Side-chain chemistry of a nanobody against an LPD11 domain

How does a small binder cover a surface that mixes acidic side chains, hydrophobic patches and exposed loop backbone? That is the problem posed by this site on an LPD11 domain-containing protein from Bacteroidales, and we examine it through a ranked series of nanobody variants. All structures and effects on binding here are inferred by computation, not observed.

The target sequence is: MTTEEVLQRDLQFRNMLLGRLQADCEYYLGYGNRNTLRLWAGSEAEQIEFMMKLYESFNDDEKPMWITVEKIKEYSKAMGVTNE

The starting nanobody is: EVQLVESGGGVVQPGGSLRLSCAASGFTDNKLPMYWYRQAAGIERELIASITSLKLKNYVDSVKGRFTISRDNSENTMYLQMNSLRAEDTGLYYCARKDLTVDISGGVRAVHYFYWGQGTLVTVSS

Here is the predicted structure of the unmutated complex.
């Protein structure tokens, strides 16, 4: 399935995947020593972009309570991702 | 028929500038991320810059501040502006594009397919 089709999956699926993406960022920044092979999306910029798309795919009343846009932006900066 | 065609390579003096282009054609999804890789003689191909369809970017440290990646989604073209060129920037510069799909048959697995151009040669020499 495409990444766009993933954004249409049920809440449980999208929550699980967003949690996996966060865990990969934490590993990358910690014990993973910035190894992109452990990023689910395969690169820093793609990882951040998909995390943002996935977070925004939730309706306002369904947004995960365990992560914020601010946290995703923190990952973006720490991982060297820029939009200029 | 999927194609990536690089252009803009050439011979330039240290401190000079070049602008590389990569034209993509035949893709059904024009929102795929795009990449610049380079390869010096006797060395593995190195990822130097990446850009997503939303223009999120990442650079290898050795080019940060000197190189700028950009893309024109309407013309399906990517660019690399290379400033303050050094002798160590000499190499073949490859455009790449990645298609990411998701396999849910046994978990949630990302499947990565890469498409490559033929490369354009950049020589930084006095």
């Amino acid at each position: 399935m495409t990444t766009e089709e993933v954004l249409q999956r049920d809440l449980q699926f999208r929550n699980m995947l967003l949690g996996r993406l966060q865990a990969d960022c934490e590993y990358y920044l910690g014990y993973g020593n910035r190894n992109t092979l452990r990023l689910w999306a395969g690169s820093e910029a793609e990882q951040i972009e998909f995390m943002m798309k996935l977070y925004e795919s939730f309706n306002d009343d369904e947004k995960p309570m365990w992560i914020t846009v601010e946290k995703i932006k923190e990952y973006s900066k720490a991982m060297g991702v820029t939009n200029e | 028929e999927v194609q990536l065609v690089e252009s803009g390579g050439g011979v330039v003096q240290p401190g000079g500038s070049l602008r590389l282009s990569c034209a993509a054609s035949g893709f059904t999804d024009n929102k795929l991320p795009m990449y610049w890789y380079r390869q010096a003689a006797g060395i593995e191909r190195e990822l130097i810059a990446s850009i997503t369809s939303l223009k999120l970017k990442n650079y290898v440290d050795s080019v940060k501040g000197r190189f700028t990646i950009s893309r024109d989604n309407s013309e399906n073209t990517m660019y690399l502006q290379m400033n303050s060129l050094r002798a160590e920037d000499t190499g073949l510069y490859y455009c790449a594009r990645k298609d990411l799909t998701v396999d849910i048959s046994g978990g949630v697995r990302a499947v990565h397919y890469f498409y490559w151009g033929q490369g354009t040669l950049v020589t930084v020499s006095s």

Residues are numbered sequentially along each chain, not by an antibody scheme. Each step is made on the best design so far, the current lead, and compared with it.

We begin in the binder's CDR3 with His112Tyr, which is predicted to be severely damaging. The histidine hydrogen-bonds to the backbone of target Trp40 and rests against Ala41. With tyrosine, no reliable model of the complex emerges. Perhaps the longer side chain cannot fit so close to the target backbone. We keep histidine.

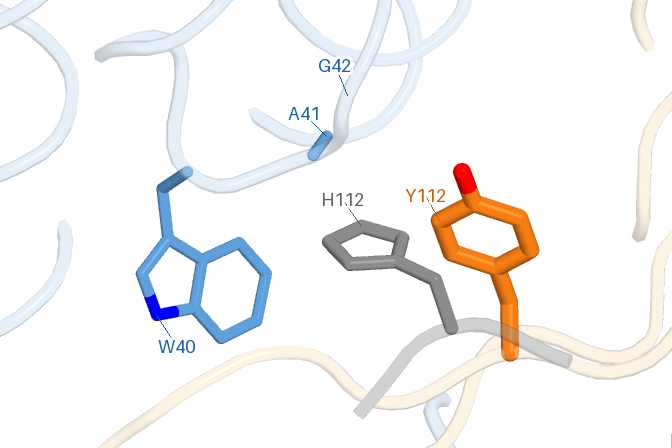
Binder His112Tyr beside target Trp40, Ala41 and Gly42, with the old side chain gray, the new one orange and target residues blue. These views use one predicted model apiece and draw its polar contacts as dashes; a bond that most other predictions lack is treated as absent in the text.

Pro33Ala, in CDR1, comes out ahead in the prediction. Both residues lie against target Glu46, and elsewhere binder Leu100 loses touch with target Trp40, so the contacts do not explain the gain. Removing proline's backbone constraint may let the loop settle more comfortably. Ala33 joins the current lead.

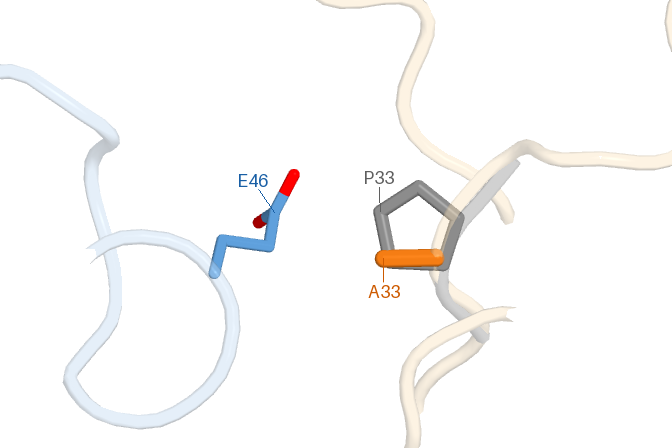
Binder Pro33Ala next to target Glu46.

Val102Ile, in CDR3, gives a predicted loss. The valine pairs backbone to backbone with target Met1 and nestles against Val6 and Trp40. Isoleucine keeps all of this and adds packing against Met1 and Thr3. Extra contact need not mean a better fit, and the added carbon may crowd the target's N-terminus. Valine stays.

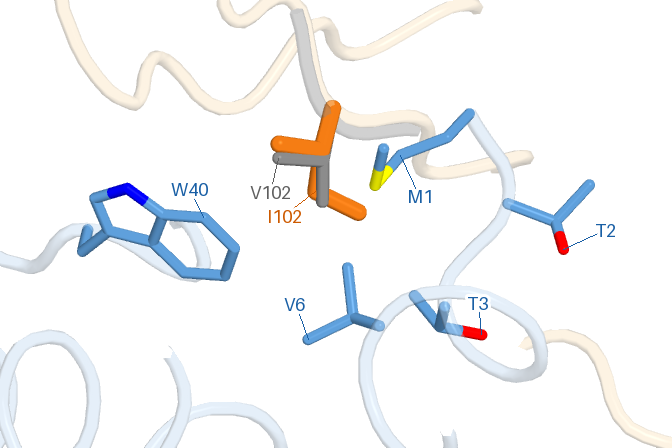
Binder Val102Ile among target Met1, Thr3, Val6 and Trp40.

Further along CDR3, Val108Ile is predicted to be tolerated, with little change either way. Both residues cover the hydrophobic helix face formed by target Phe13, Met16 and Leu17, and both hydrogen-bond through their backbone to target Trp40. This patch seems to accept an extra carbon without rewarding it, so the current lead stands.

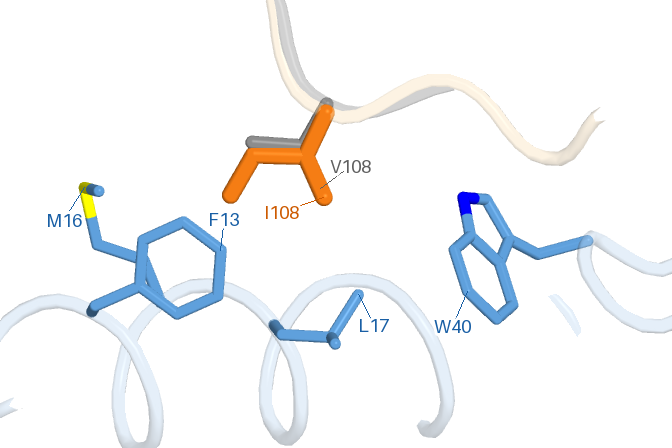
Binder Val108Ile with target Phe13, Met16, Leu17 and Trp40.

In CDR2, Thr52Trp and Leu54Tyr together come out far behind in the prediction. Binder Thr52 fits against target Ala45, Glu46 and Glu49 and hydrogen-bonds to Glu49, while binder Leu54 lies over target Glu49 and Lys53. The variant cannot be placed on the target with confidence. Two aromatic rings may be too bulky against this helix, but we cannot divide the blame, and neither is kept.

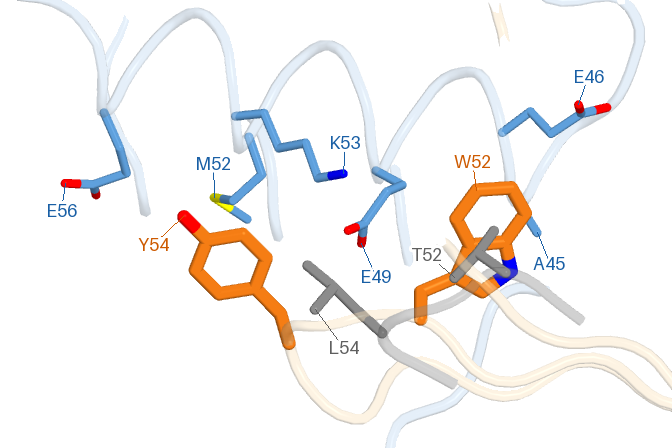
Binder Thr52Trp and Leu54Tyr facing target Ala45, Glu46, Glu49 and Lys53.

The next step is Thr52Asn alone, and it brings a large predicted loss. Again there is no trustworthy bound structure to inspect. Asparagine can donate hydrogen bonds, so polarity alone appears insufficient. Threonine's compact, branched shape probably matters for presenting a hydroxyl to target Glu49 while fitting against the helix. Threonine remains.

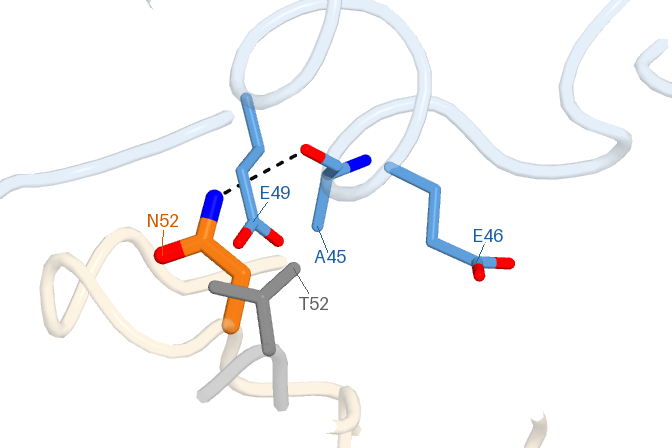
Binder Thr52Asn beside target Ala45, Glu46 and Glu49.

Combining Leu56Trp in CDR2 with Ala110Phe in CDR3 is predicted to be highly damaging. The new tryptophan keeps leucine's target neighbours and adds Ala45 and Met52. The phenylalanine reaches beyond target Trp40 to Leu17, Ala41 and Phe50. Meanwhile, binder Val108 loses its contact with target Met16 and Leu17 and its hydrogen bond to Trp40. This suggests that the ring at 110 displaces its own loop, although neither replacement is tested alone. Both are dropped.

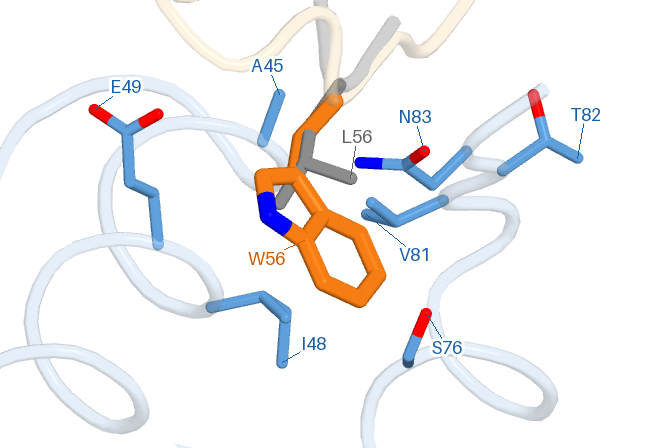
Binder Leu56Trp among target Ala45, Ile48, Glu49, Val81 and Asn83.

Tyr35Glu, in CDR1, comes out behind in the prediction. Tyrosine's hydrogen bond to target Glu46 gives way to a close approach between two negative charges, which probably repel. Binder Asn58 and Lys98 also lose their hydrogen bonds to the target backbone. The current lead keeps its tyrosine.

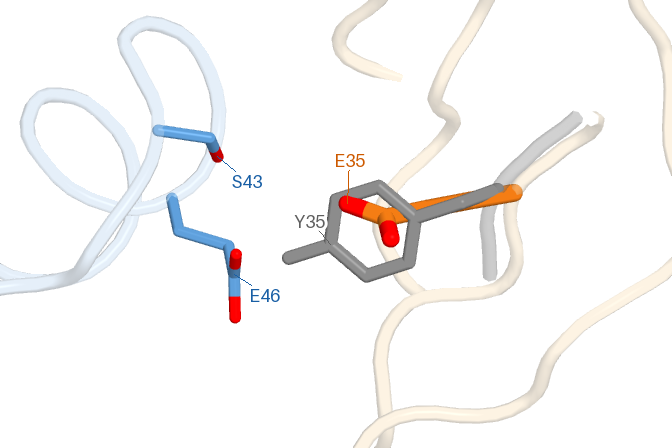
Binder Tyr35Glu near target Ser43 and Glu46.

Leu56Tyr, in CDR2, is predicted to be advantageous. Like leucine, tyrosine sits between Ile48 and Glu49 on the target helix and Val81 and Asn83 on its C-terminal tail, and it also reaches Ala45. Elsewhere, binder Tyr35 gains packing and a hydrogen bond with target Ser43. A flat ring plausibly fills the space between helix and tail better. Tyr56 is carried forward with Ala33.

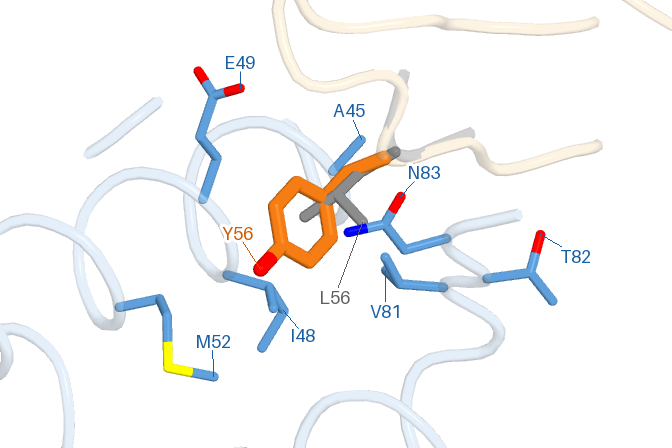
Binder Leu56Tyr with target Ala45, Ile48, Glu49, Val81 and Asn83.

Pairing Tyr35Glu with Tyr56Phe produces a large predicted loss. Phenylalanine touches the same target residues as the tyrosine it replaces. Binder Glu35, however, gives up the hydrogen bonds to target Ser43 and Glu46 and again sets its charge beside Glu46. Since Tyr35Glu fell behind on its own, repulsion is the likelier cause, though the other replacement may contribute. We retain both tyrosines.

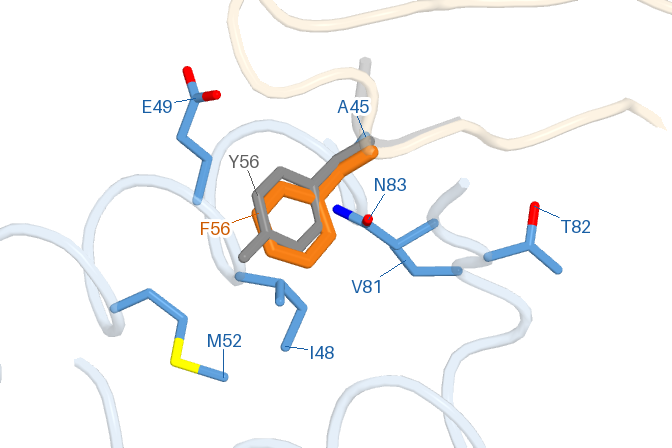
Binder Tyr56Phe beside target Ala45, Ile48, Glu49, Val81 and Asn83.

Lys57Asn and Asn58His, neighbours in CDR2, yield a predicted gain. Binder Asn57 preserves the backbone pairing with target Thr82 and adds a further hydrogen bond to that residue. At 58, histidine maintains the contact with target Glu44 and the bond to the Met79 backbone, and trades a bond to Gly80 for packing against Gly80 and Val81. The pair appears to suit the target's tail better, and the credit is shared. Both enter the current lead.

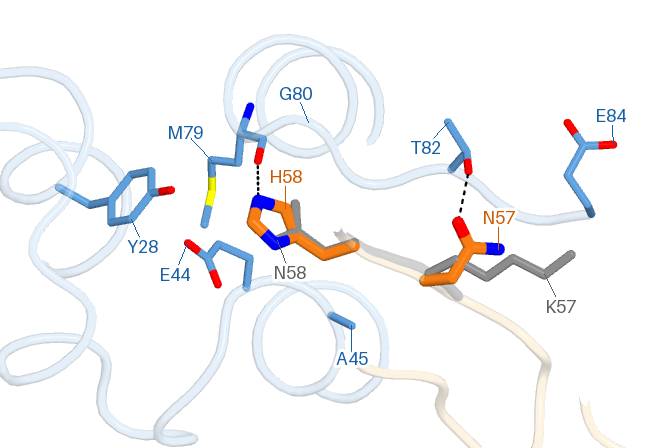
Binder Lys57Asn and Asn58His near target Glu44, Met79, Gly80 and Thr82.

Back in CDR3, Val102Tyr comes out far behind in the prediction. The backbone pairing with target Met1 survives, and the ring adds contacts with Met1, Thr2, Thr3 and Phe50, including a hydrogen bond to Thr3. But binder Leu100 loses target Thr3, and binder Tyr35 loses target Ser43. Taken with the isoleucine result, this suggests that enlarging position 102 strains the surrounding fit. We stay with valine.

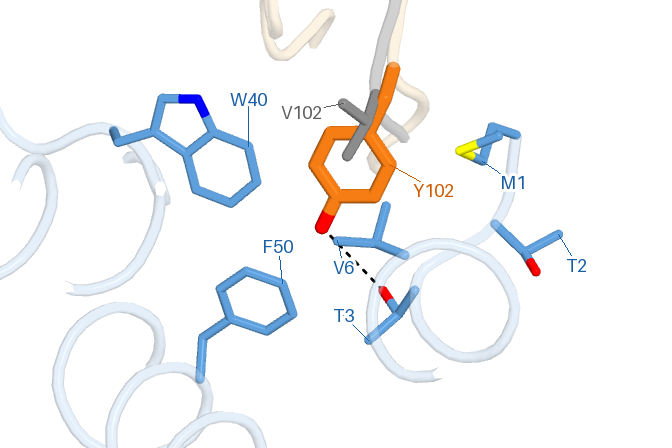
Binder Val102Tyr among target Met1, Thr2, Thr3, Val6, Trp40 and Phe50.

Val108Leu comes out about level in the prediction. In the current lead, valine touches target Phe13 and Met16. Leucine extends to Leu17 as well and keeps the backbone hydrogen bond to Trp40. Branched aliphatic side chains seem largely interchangeable here, and without a clear gain valine remains.

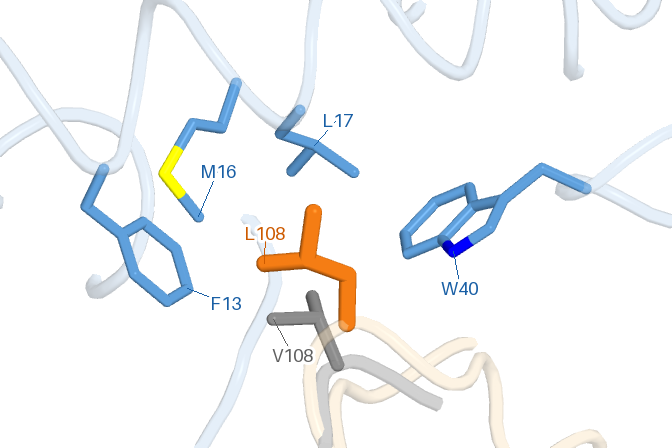
Binder Val108Leu against target Phe13, Met16, Leu17 and Trp40.

Lys55Ala with His58Ser, both in CDR2, is predicted to be strongly damaging. Position 55 only grazes the target's tail, whether lysine or alanine. Serine at 58 finds a hydrogen bond to the backbone of target Ala45, but forfeits histidine's bond to Met79 and its packing against Glu44, Gly80 and Val81. The contacts point toward position 58, although this step does not isolate it. Neither replacement is adopted.

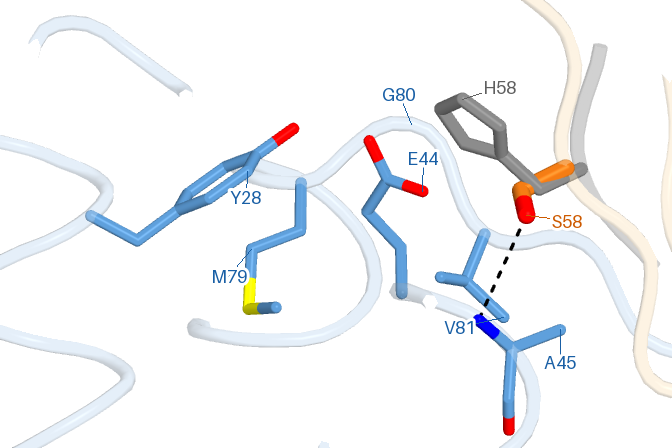
Binder His58Ser with target Glu44, Ala45, Met79, Gly80 and Val81.

Tyr35Phe and Tyr56Phe together are predicted to be tolerated, with no clear change. Binder Phe35 cannot hydrogen-bond to target Ser43 or Glu46 and instead leans against Glu46, while binder Phe56 keeps the same neighbours as tyrosine. Both hydroxyls therefore look dispensable. By inference, the trouble with glutamate at 35 lies in its charge or the missing ring more than in lost hydrogen bonds. The current lead is unchanged.

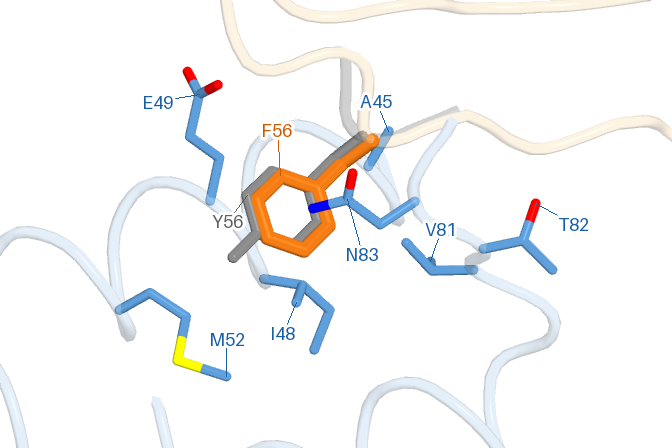
Binder Tyr56Phe among target Ile48, Glu49, Val81 and Asn83.

In CDR3, Lys98Tyr together with His112Met gives a large predicted loss. The lysine forms a salt bridge with target Glu46 and hydrogen-bonds to the Ala41 backbone, while the histidine bonds to the Trp40 backbone. Their replacements merely brush this loop, and binder Tyr35 and Thr52 also lose interactions with target Glu46. A polar network seems to unravel, though we cannot apportion the effect. Both are set aside.

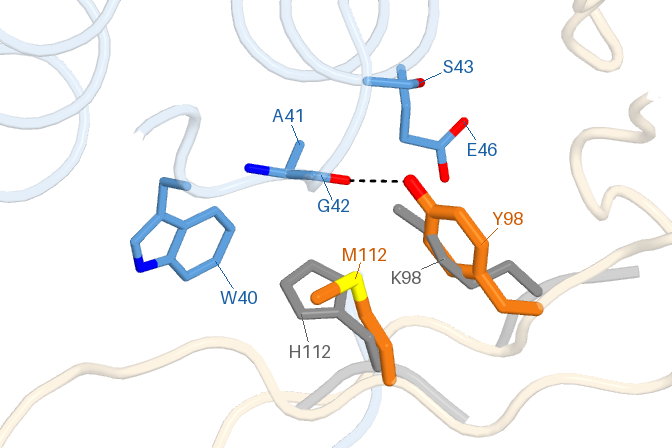
Binder Lys98Tyr and His112Met near target Trp40, Ala41, Gly42, Ser43 and Glu46.

The best design in the series thus carries Pro33Ala, Leu56Tyr, Lys57Asn and Asn58His. It comes out far ahead of the start in the prediction, and its interface is modelled with confidence.

Its sequence is: EVQLVESGGGVVQPGGSLRLSCAASGFTDNKLAMYWYRQAAGIERELIASITSLKYNHYVDSVKGRFTISRDNSENTMYLQMNSLRAEDTGLYYCARKDLTVDISGGVRAVHYFYWGQGTLVTVSS

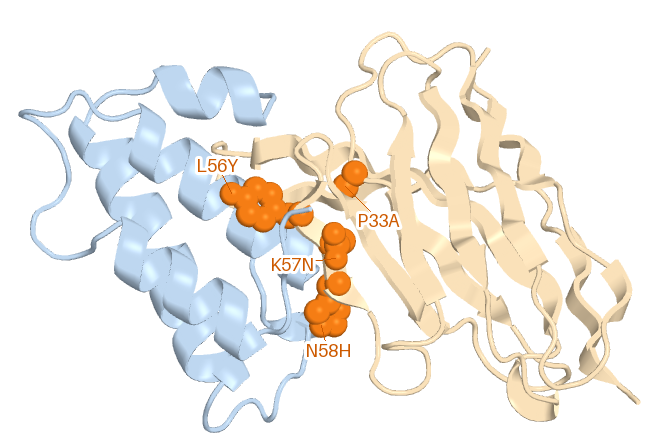
The whole final complex, with the target pale blue, the binder pale orange and side chains that differ from the start as orange spheres.

So what does this target want from a binder? Around its acidic helix and the adjoining loop, the predictions favor well-fitted polar partners: binder Thr52 for target Glu49, binder Lys98 for target Glu46, and binder His112 for the backbone of target Trp40. Nearby they prefer alanine to proline at binder position 33, and an uncharged aromatic ring at 35. Along the target's tail, they favor a tyrosine-sized ring at binder position 56, followed by the Asn57 and His58 pair.

On the hydrophobic side, the predictions favor valine at binder position 102 and accept valine, isoleucine or leucine at 108. They argue against a negative charge at 35, extra bulk at 102, asparagine at 52 and tyrosine at 112. Less directly, since the evidence comes from paired replacements, they also discourage shrinking His58 or putting a ring in place of Ala110.